User: The target is a chorismate mutase from Haloarculaceae: MADETADLAELRDEIDRIDDDLVDLIAKRVRTAERVAEVKSDAGTDLVDEGREAVVRANYADNFRQQDLDPERGRELADSLIALSLAREREVVRDK

The starting design is a 63-residue minibinder: SLKEERKRIIRELIKESEEELDRKIEEIYEEYGKGTEEARKRVREAKEEYAEKFAELGELLKQ

Predicted starting complex, target first:
């Protein structure tokens, strides 16, 4: 049905807009992590903080659970964001 | 080396503590229900307790 195809296209457009917002928030998160890395570098503190990473993973898992999403997928997402941020943090500190 | 074995053990303790917290939060939601004030308070307290533990273990990894 043409109406069903249009409904699908509308839903895909909505997902695309949501994904745009997600990427904007990820970029903001990375820029904030870069600022944290500059502070740590100036203080002579290690960039990697495995205790903090565990807190972030726990928060993502709990937030996913609250939304009836698989907590393990939340931990995986947190790990991806941490890895992305750390890579940029190292670039920023090295290039100073 | 003893330093590398020490770090491996500490990382295992972090993982075990993450699993403990996950089970505790699940039990809180099962008992009190998601969205209740009782659950929110108890989950916040559990996360605060374990955040202190995670910070402590993370500092030990830097030694």
């Amino acid at each position: 049905m043409a109406d069903e195809t249009a409904d699908l296209a509308e839903l895909r457009d909505e997902i695309d807009r949501i994904d745009d917002d997600l990427v904007d928030l990820i970029a903001k998160r990375v820029r904030t992590a870069e600022r944290v890395a500059e502070v740590k570098s100036d203080a002579g503190t290690d960039l990697v903080d495995e205790g903090r990473e565990a807190v972030v993973r726990a928060n993502y898992a709990d937030n996913f659970r609250q939304q009836d999403l698989d907590p393990e997928r939340g931990r995986e997402l947190a790990d991806s964001l941490i890895a992305l941020s750390l890579a940029r943090e190292r670039e920023v500190v090295r290039d100073k | 080396s003893l330093k590398e074995e020490r770090k491996r053990i500490i990382r295992e303790l972090i993982k075990e503590s993450e699993e403990e917290l996950d089970r505790k939060i699940e039990e809180i939601y099962e008992e009190y229900g998601k969205g209740t004030e009782e659950a929110r308070k108890r989950v916040r307290e559990a996360k605060e307790e374990y955040a202190e533990k995670f910070a402590e273990l993370g500092e030990l990894l830097k030694q």

Where do they meet?

Expert: The site is mostly helical, spanning target V48 to Q66, plus R75. On the binder's first helix, R11 pairs with target E50, E18 with R57, and D22 with R65 and R75, while I25 and Y29 lie against D62. Binder loop residue K34 reaches R65 and D68. On the second helix, binder K47 meets N59 and D62, F54 covers G51, A54 and V55, and L61 touches E50. Every structure and binding outcome here is computed, not measured.

User: If binder K62R is the only difference from the start, does predicted binding stay the same?

Expert: Yes, about the same. K62, on the second helix, only grazes target D46 and V48. Arginine forms a salt bridge with D49, but this brings no evident benefit, so the start remains the working design.

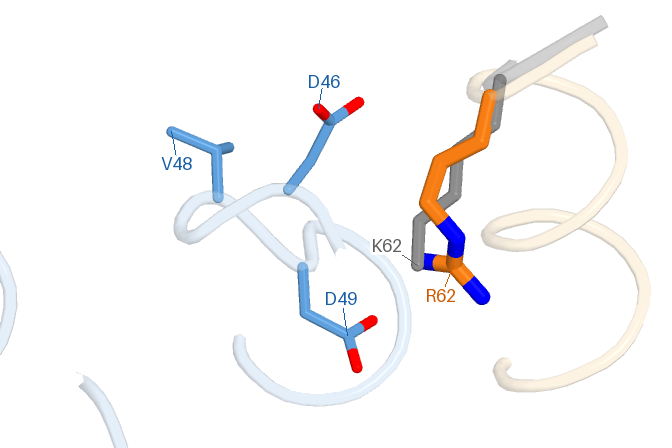
K62R near target D46, V48 and D49, with the old side chain gray, the new one orange and target residues blue. Here and below, any dashes link polar atoms that lie close in one sampled model; the text follows the consensus of the predictions, so the two can differ.

User: Would one expect the E18M variant to bind less well than the working design?

Expert: Yes, weaker binding is predicted. Glutamate rests on target A54 and forms a salt bridge with R57. Methionine touches both but is uncharged, which suggests that contact alone cannot replace the charge pairing. E18 stays.

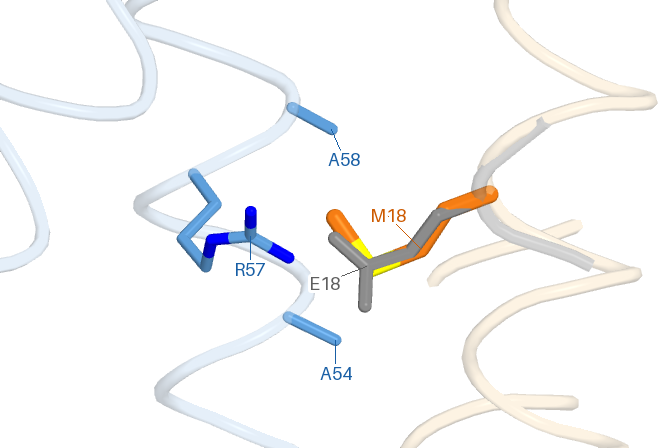
E18M with target A54, R57 and A58.

User: Does E26K make the binder less sticky toward the target?

Expert: No, it is predicted to be about equally sticky. This first-helix position only brushes target R65 with either side chain, probably too lightly for a charge reversal to matter. The swap is not kept.

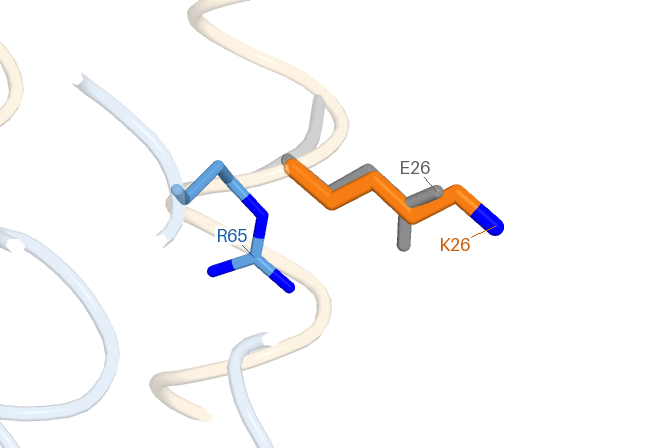
E26K beside target R65.

User: Up, down or flat: how does F54S affect binding?

Expert: Sharply down, in the prediction. The binder's phenylalanine covers target G51, A54 and V55, whose small or nonpolar side chains suit a broad ring. With small, polar serine, no reliable bound arrangement emerges, plausibly because that cover is gone. F54 stays.

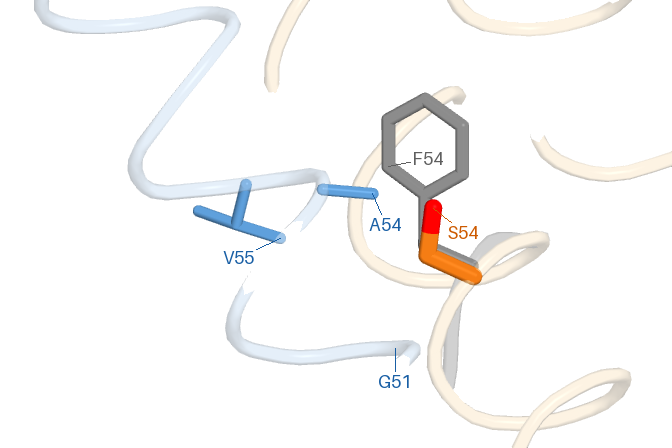
F54S laid onto the earlier design's pose, with target G51, A54 and V55.

User: Predict the consequence of K34I for target engagement.

Expert: Probably stronger engagement. The loop lysine hydrogen-bonds to the backbone of target R65 and pairs with D68. Isoleucine gives up both and nestles against R65. Exposed polar contacts compete with water, so nonpolar contact may be worth more here. K34I joins the working design.

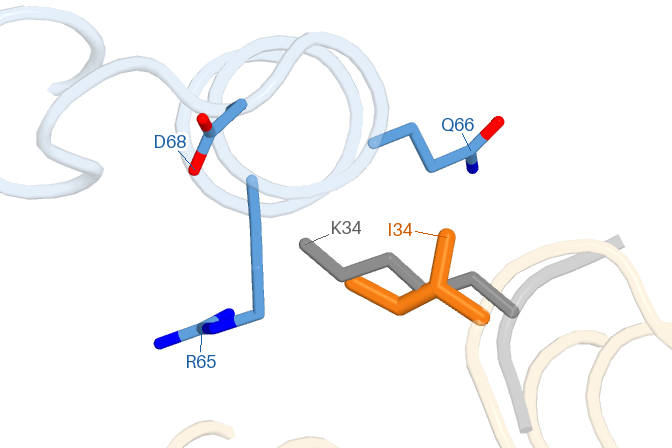
K34I with target R65, Q66 and D68.

User: If K62R is now the only difference from this working design, does binding stay the same?

Expert: Yes, the prediction is again about level. Lysine skims target T45, D46 and V48, whereas arginine leans on D46 and pairs with D49, and binder I34 picks up Q66. These additions bring no clear gain, so K62 stays.

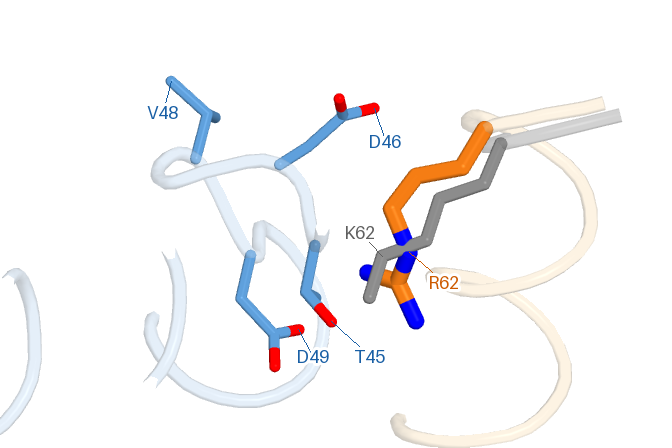
K62R with target T45, D46, V48 and D49.

User: Should the I25Y variant be expected to bind less well?

Expert: Yes, much less well in the prediction. Both side chains sit against target D62, but with tyrosine, binder K47 loses its hydrogen bond to N59. The larger ring may disturb the neighboring polar contacts. I25 stays.

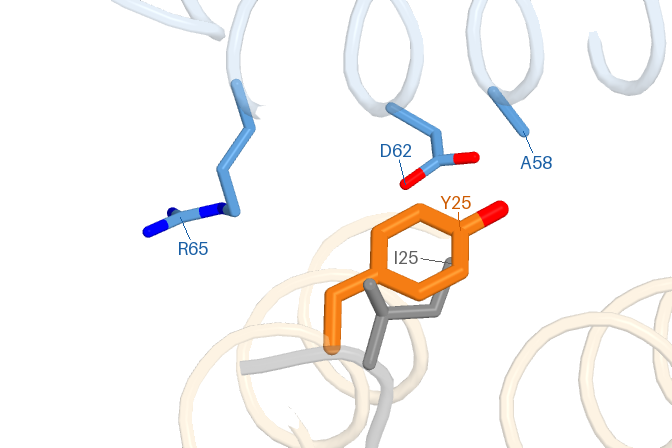
I25Y with target A58, D62 and R65.

User: With E18W, does the binder become less sticky?

Expert: Yes, it is predicted to be far less sticky. Tryptophan lies against target R75, abandoning glutamate's contact with A54 and its salt bridge to R57. A bulky neutral ring seems a poor substitute, and it is not kept.

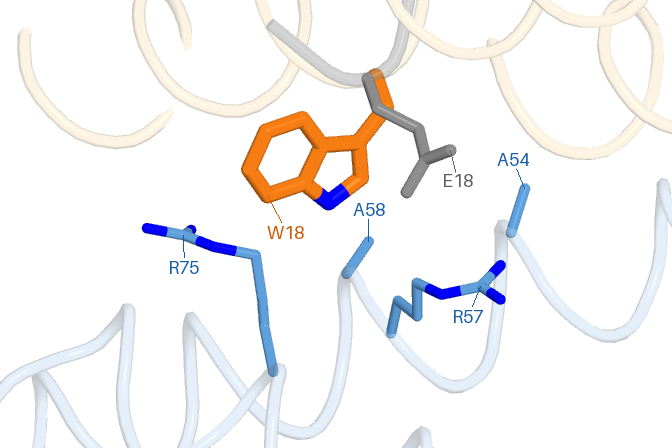
E18W with target A54, R57, A58 and R75.

User: Is binding up, down or flat with F54L?

Expert: Far down, as computed. Leucine keeps target A54 but lets go of G51 and V55. Binder Y50 gains contact with A54 and A58, while E18 comes off A54 and I34 off R65. Being nonpolar is apparently not enough without the ring's breadth, so F54 stays.

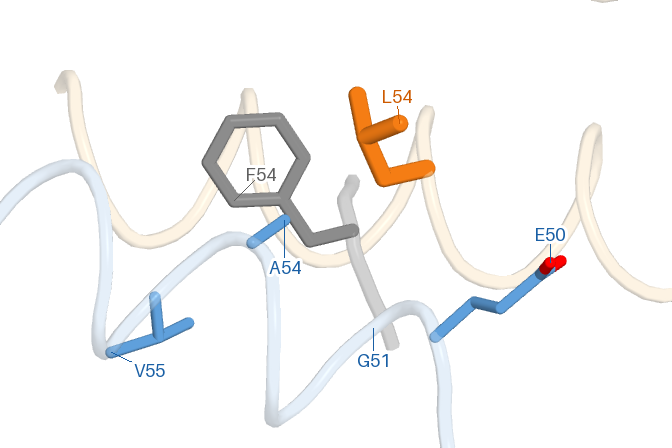
F54L with target E50, G51, A54 and V55.

User: What do you predict for target engagement with Y29E?

Expert: Probably much weaker engagement. Tyrosine hydrogen-bonds to target D62 and rests against both D62 and R65. Glutamate forms a salt bridge with R65 but puts negative charge close to D62. Binder I25 also shifts from D62 to R65, and I34 leaves R65. Repulsion and the missing ring likely outweigh the new pairing. Y29 stays.

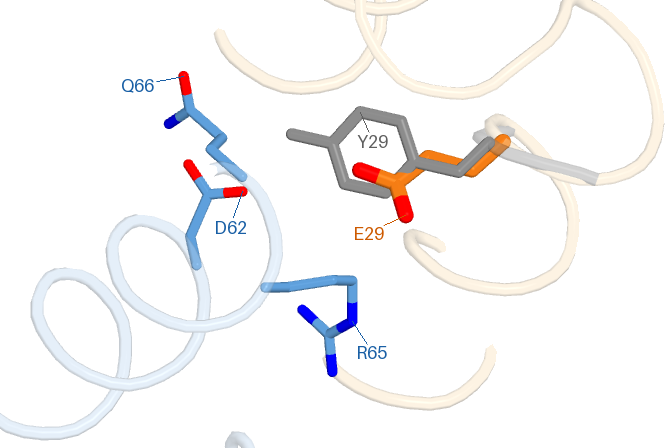
Y29E with target D62, R65 and Q66.

User: If E18Y is the only change, does binding hold steady?

Expert: No, it is predicted to fall steeply. Tyrosine touches target R57, A58 and R75 and hydrogen-bonds to R75, but loses the A54 contact and the R57 salt bridge. Broader contact again seems unable to replace the charge, so E18 stays.

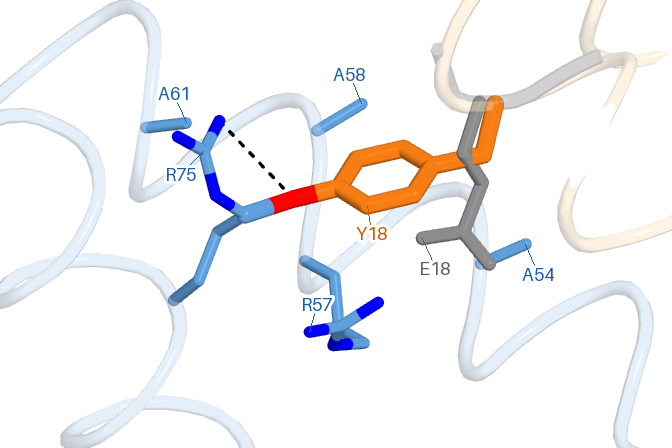
E18Y with target A54, R57, A58, A61 and R75.

User: Is the I14L variant predicted to bind less well than the working design?

Expert: No, better binding is predicted. On the first helix, isoleucine hardly reaches target E50 and A54. Leucine settles against E50, although binder I25 loses contact with D62. Leucine branches farther from the backbone and generally suits helices better, and either property could help. I14L enters the working design.

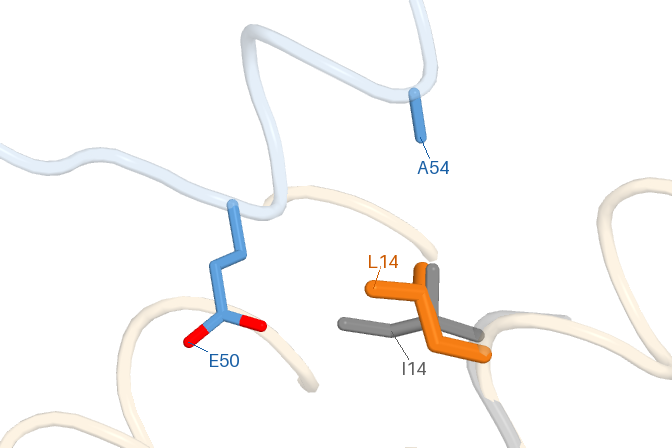
I14L with target E50 and A54.

User: Does S17L leave the binder less sticky?

Expert: No, predicted stickiness is about equal. Neither side chain at this first-helix position makes lasting contact with the target, so the added nonpolar surface has no partner there. Binder K62 gains contact with D49, to little effect. S17 stays.

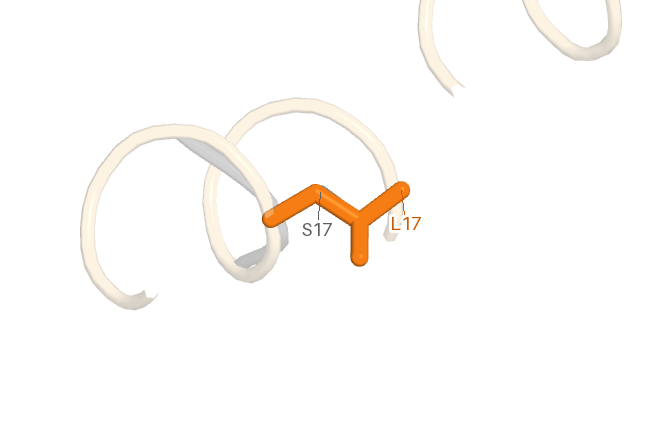
S17L, with no target residue close enough to be drawn.

User: Up, down or flat for A51F?

Expert: Up, in the prediction. On the second helix, alanine scarcely reaches target V55, while phenylalanine spreads across V55, A58 and N59. Elsewhere, binder K62 gains a salt bridge to D49 and Y29 loses its hydrogen bond to Q66. The ring probably helps by covering surface that alanine leaves open. A51F joins the working design.

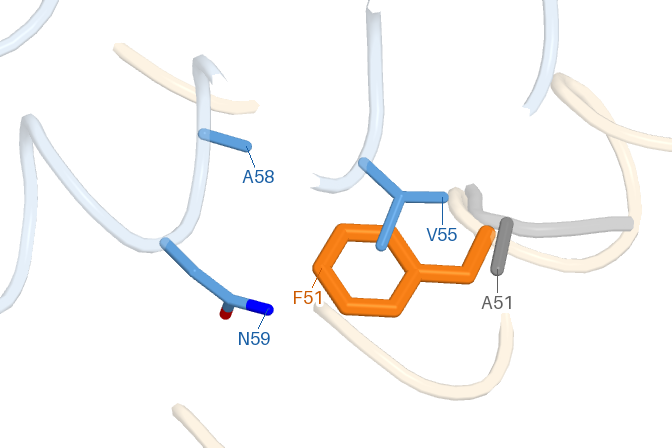
A51F with target V55, A58 and N59.

User: Predict what V43I does to target engagement.

Expert: Probably much weaker engagement. Both side chains at this second-helix position just graze target D62, and binder E26 gains a salt bridge with R65. The contacts do not explain the drop. V43 stays.

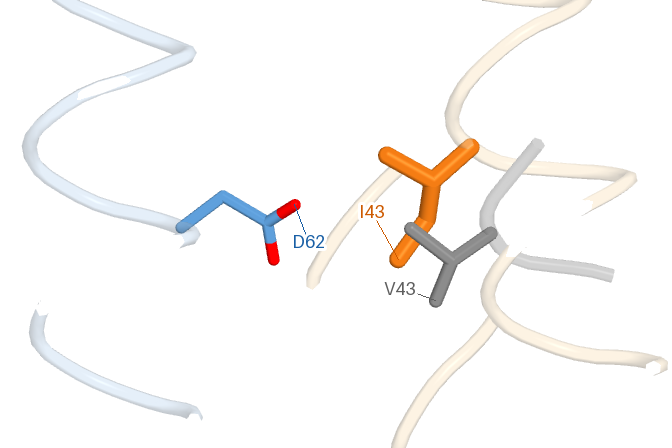
V43I near target D62.

User: With E18D as the only difference, does binding remain the same?

Expert: No, predicted binding drops greatly, and no dependable bound arrangement is found. Aspartate keeps the negative charge but is one carbon shorter. That suggests glutamate's reach also matters for resting on target A54 and pairing with R57. E18 stays.

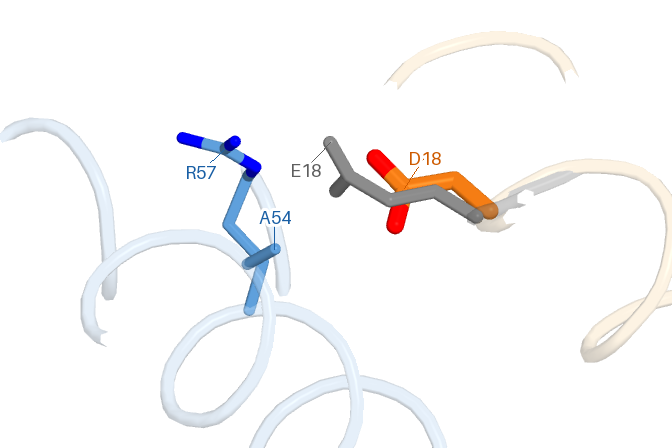
E18D laid onto the earlier design's pose, with target A54 and R57.

User: Would one expect the E26Q variant to bind less well?

Expert: No, comparable binding is expected. Glutamine, like glutamate, makes only glancing contact with target R65. Negative, positive and neutral side chains have fared alike here, so charge seems unimportant. The working design is unchanged.

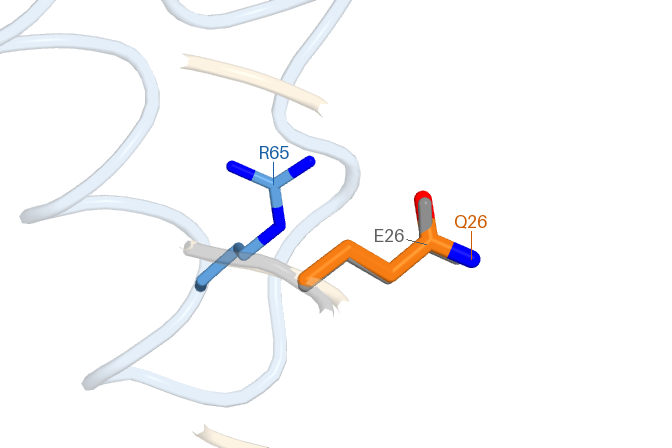
E26Q beside target R65.

User: Does F51L make the binder less sticky?

Expert: Yes, far less sticky in the prediction. Leucine holds on to target V55 but loses the ring's contacts with A58 and N59. Like alanine, it appears too small to span the patch. F51 stays.

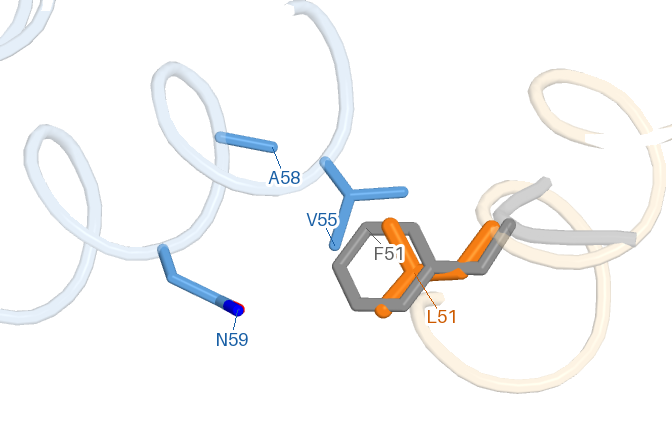
F51L with target V55, A58 and N59.

User: Which design is best overall?

Expert: The one carrying I14L, K34I and A51F. It is predicted to bind far better than the start, with a confidently modelled interface.

Its sequence is: SLKEERKRIIRELLKESEEELDRKIEEIYEEYGIGTEEARKRVREAKEEYFEKFAELGELLKQ

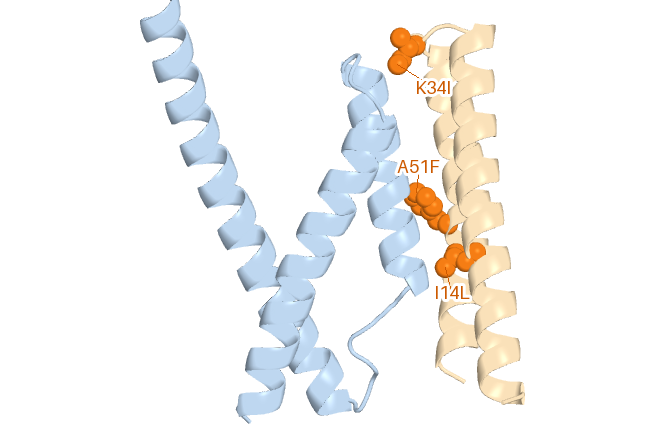
The final complex, with the target pale blue, the binder pale orange and side chains that differ from the start as orange spheres.

User: What does this target want from a binder?

Expert: The predictions favor broad rings at binder positions 51 and 54, together covering target G51, A54, V55, A58 and N59. Around them, they favor glutamate at 18 for both charge and reach toward R57, tyrosine at 29 against D62 and R65, and leucine at 14 against E50 and A54. Isoleucine is preferred to lysine at 34, though it is not a main contact in the final model.

Binder R11 and L61 at target E50, D22 at R65 and R75, and K47 at N59 and D62 also carry the modelled interface, but no variant tests them. Binder K62 pairs with D49 in the final model, yet the swaps tried at 62, 17 and 26 make little difference.

The predictions argue against shrinking either phenylalanine, neutralizing or shortening E18, placing an acid at 29 beside target D62, and enlarging I25 to tyrosine or V43 to isoleucine. They favor side chains that fit the target's small, nonpolar residues while preserving the charge pairing with R57, and an extra salt bridge alone does not assure better predicted binding.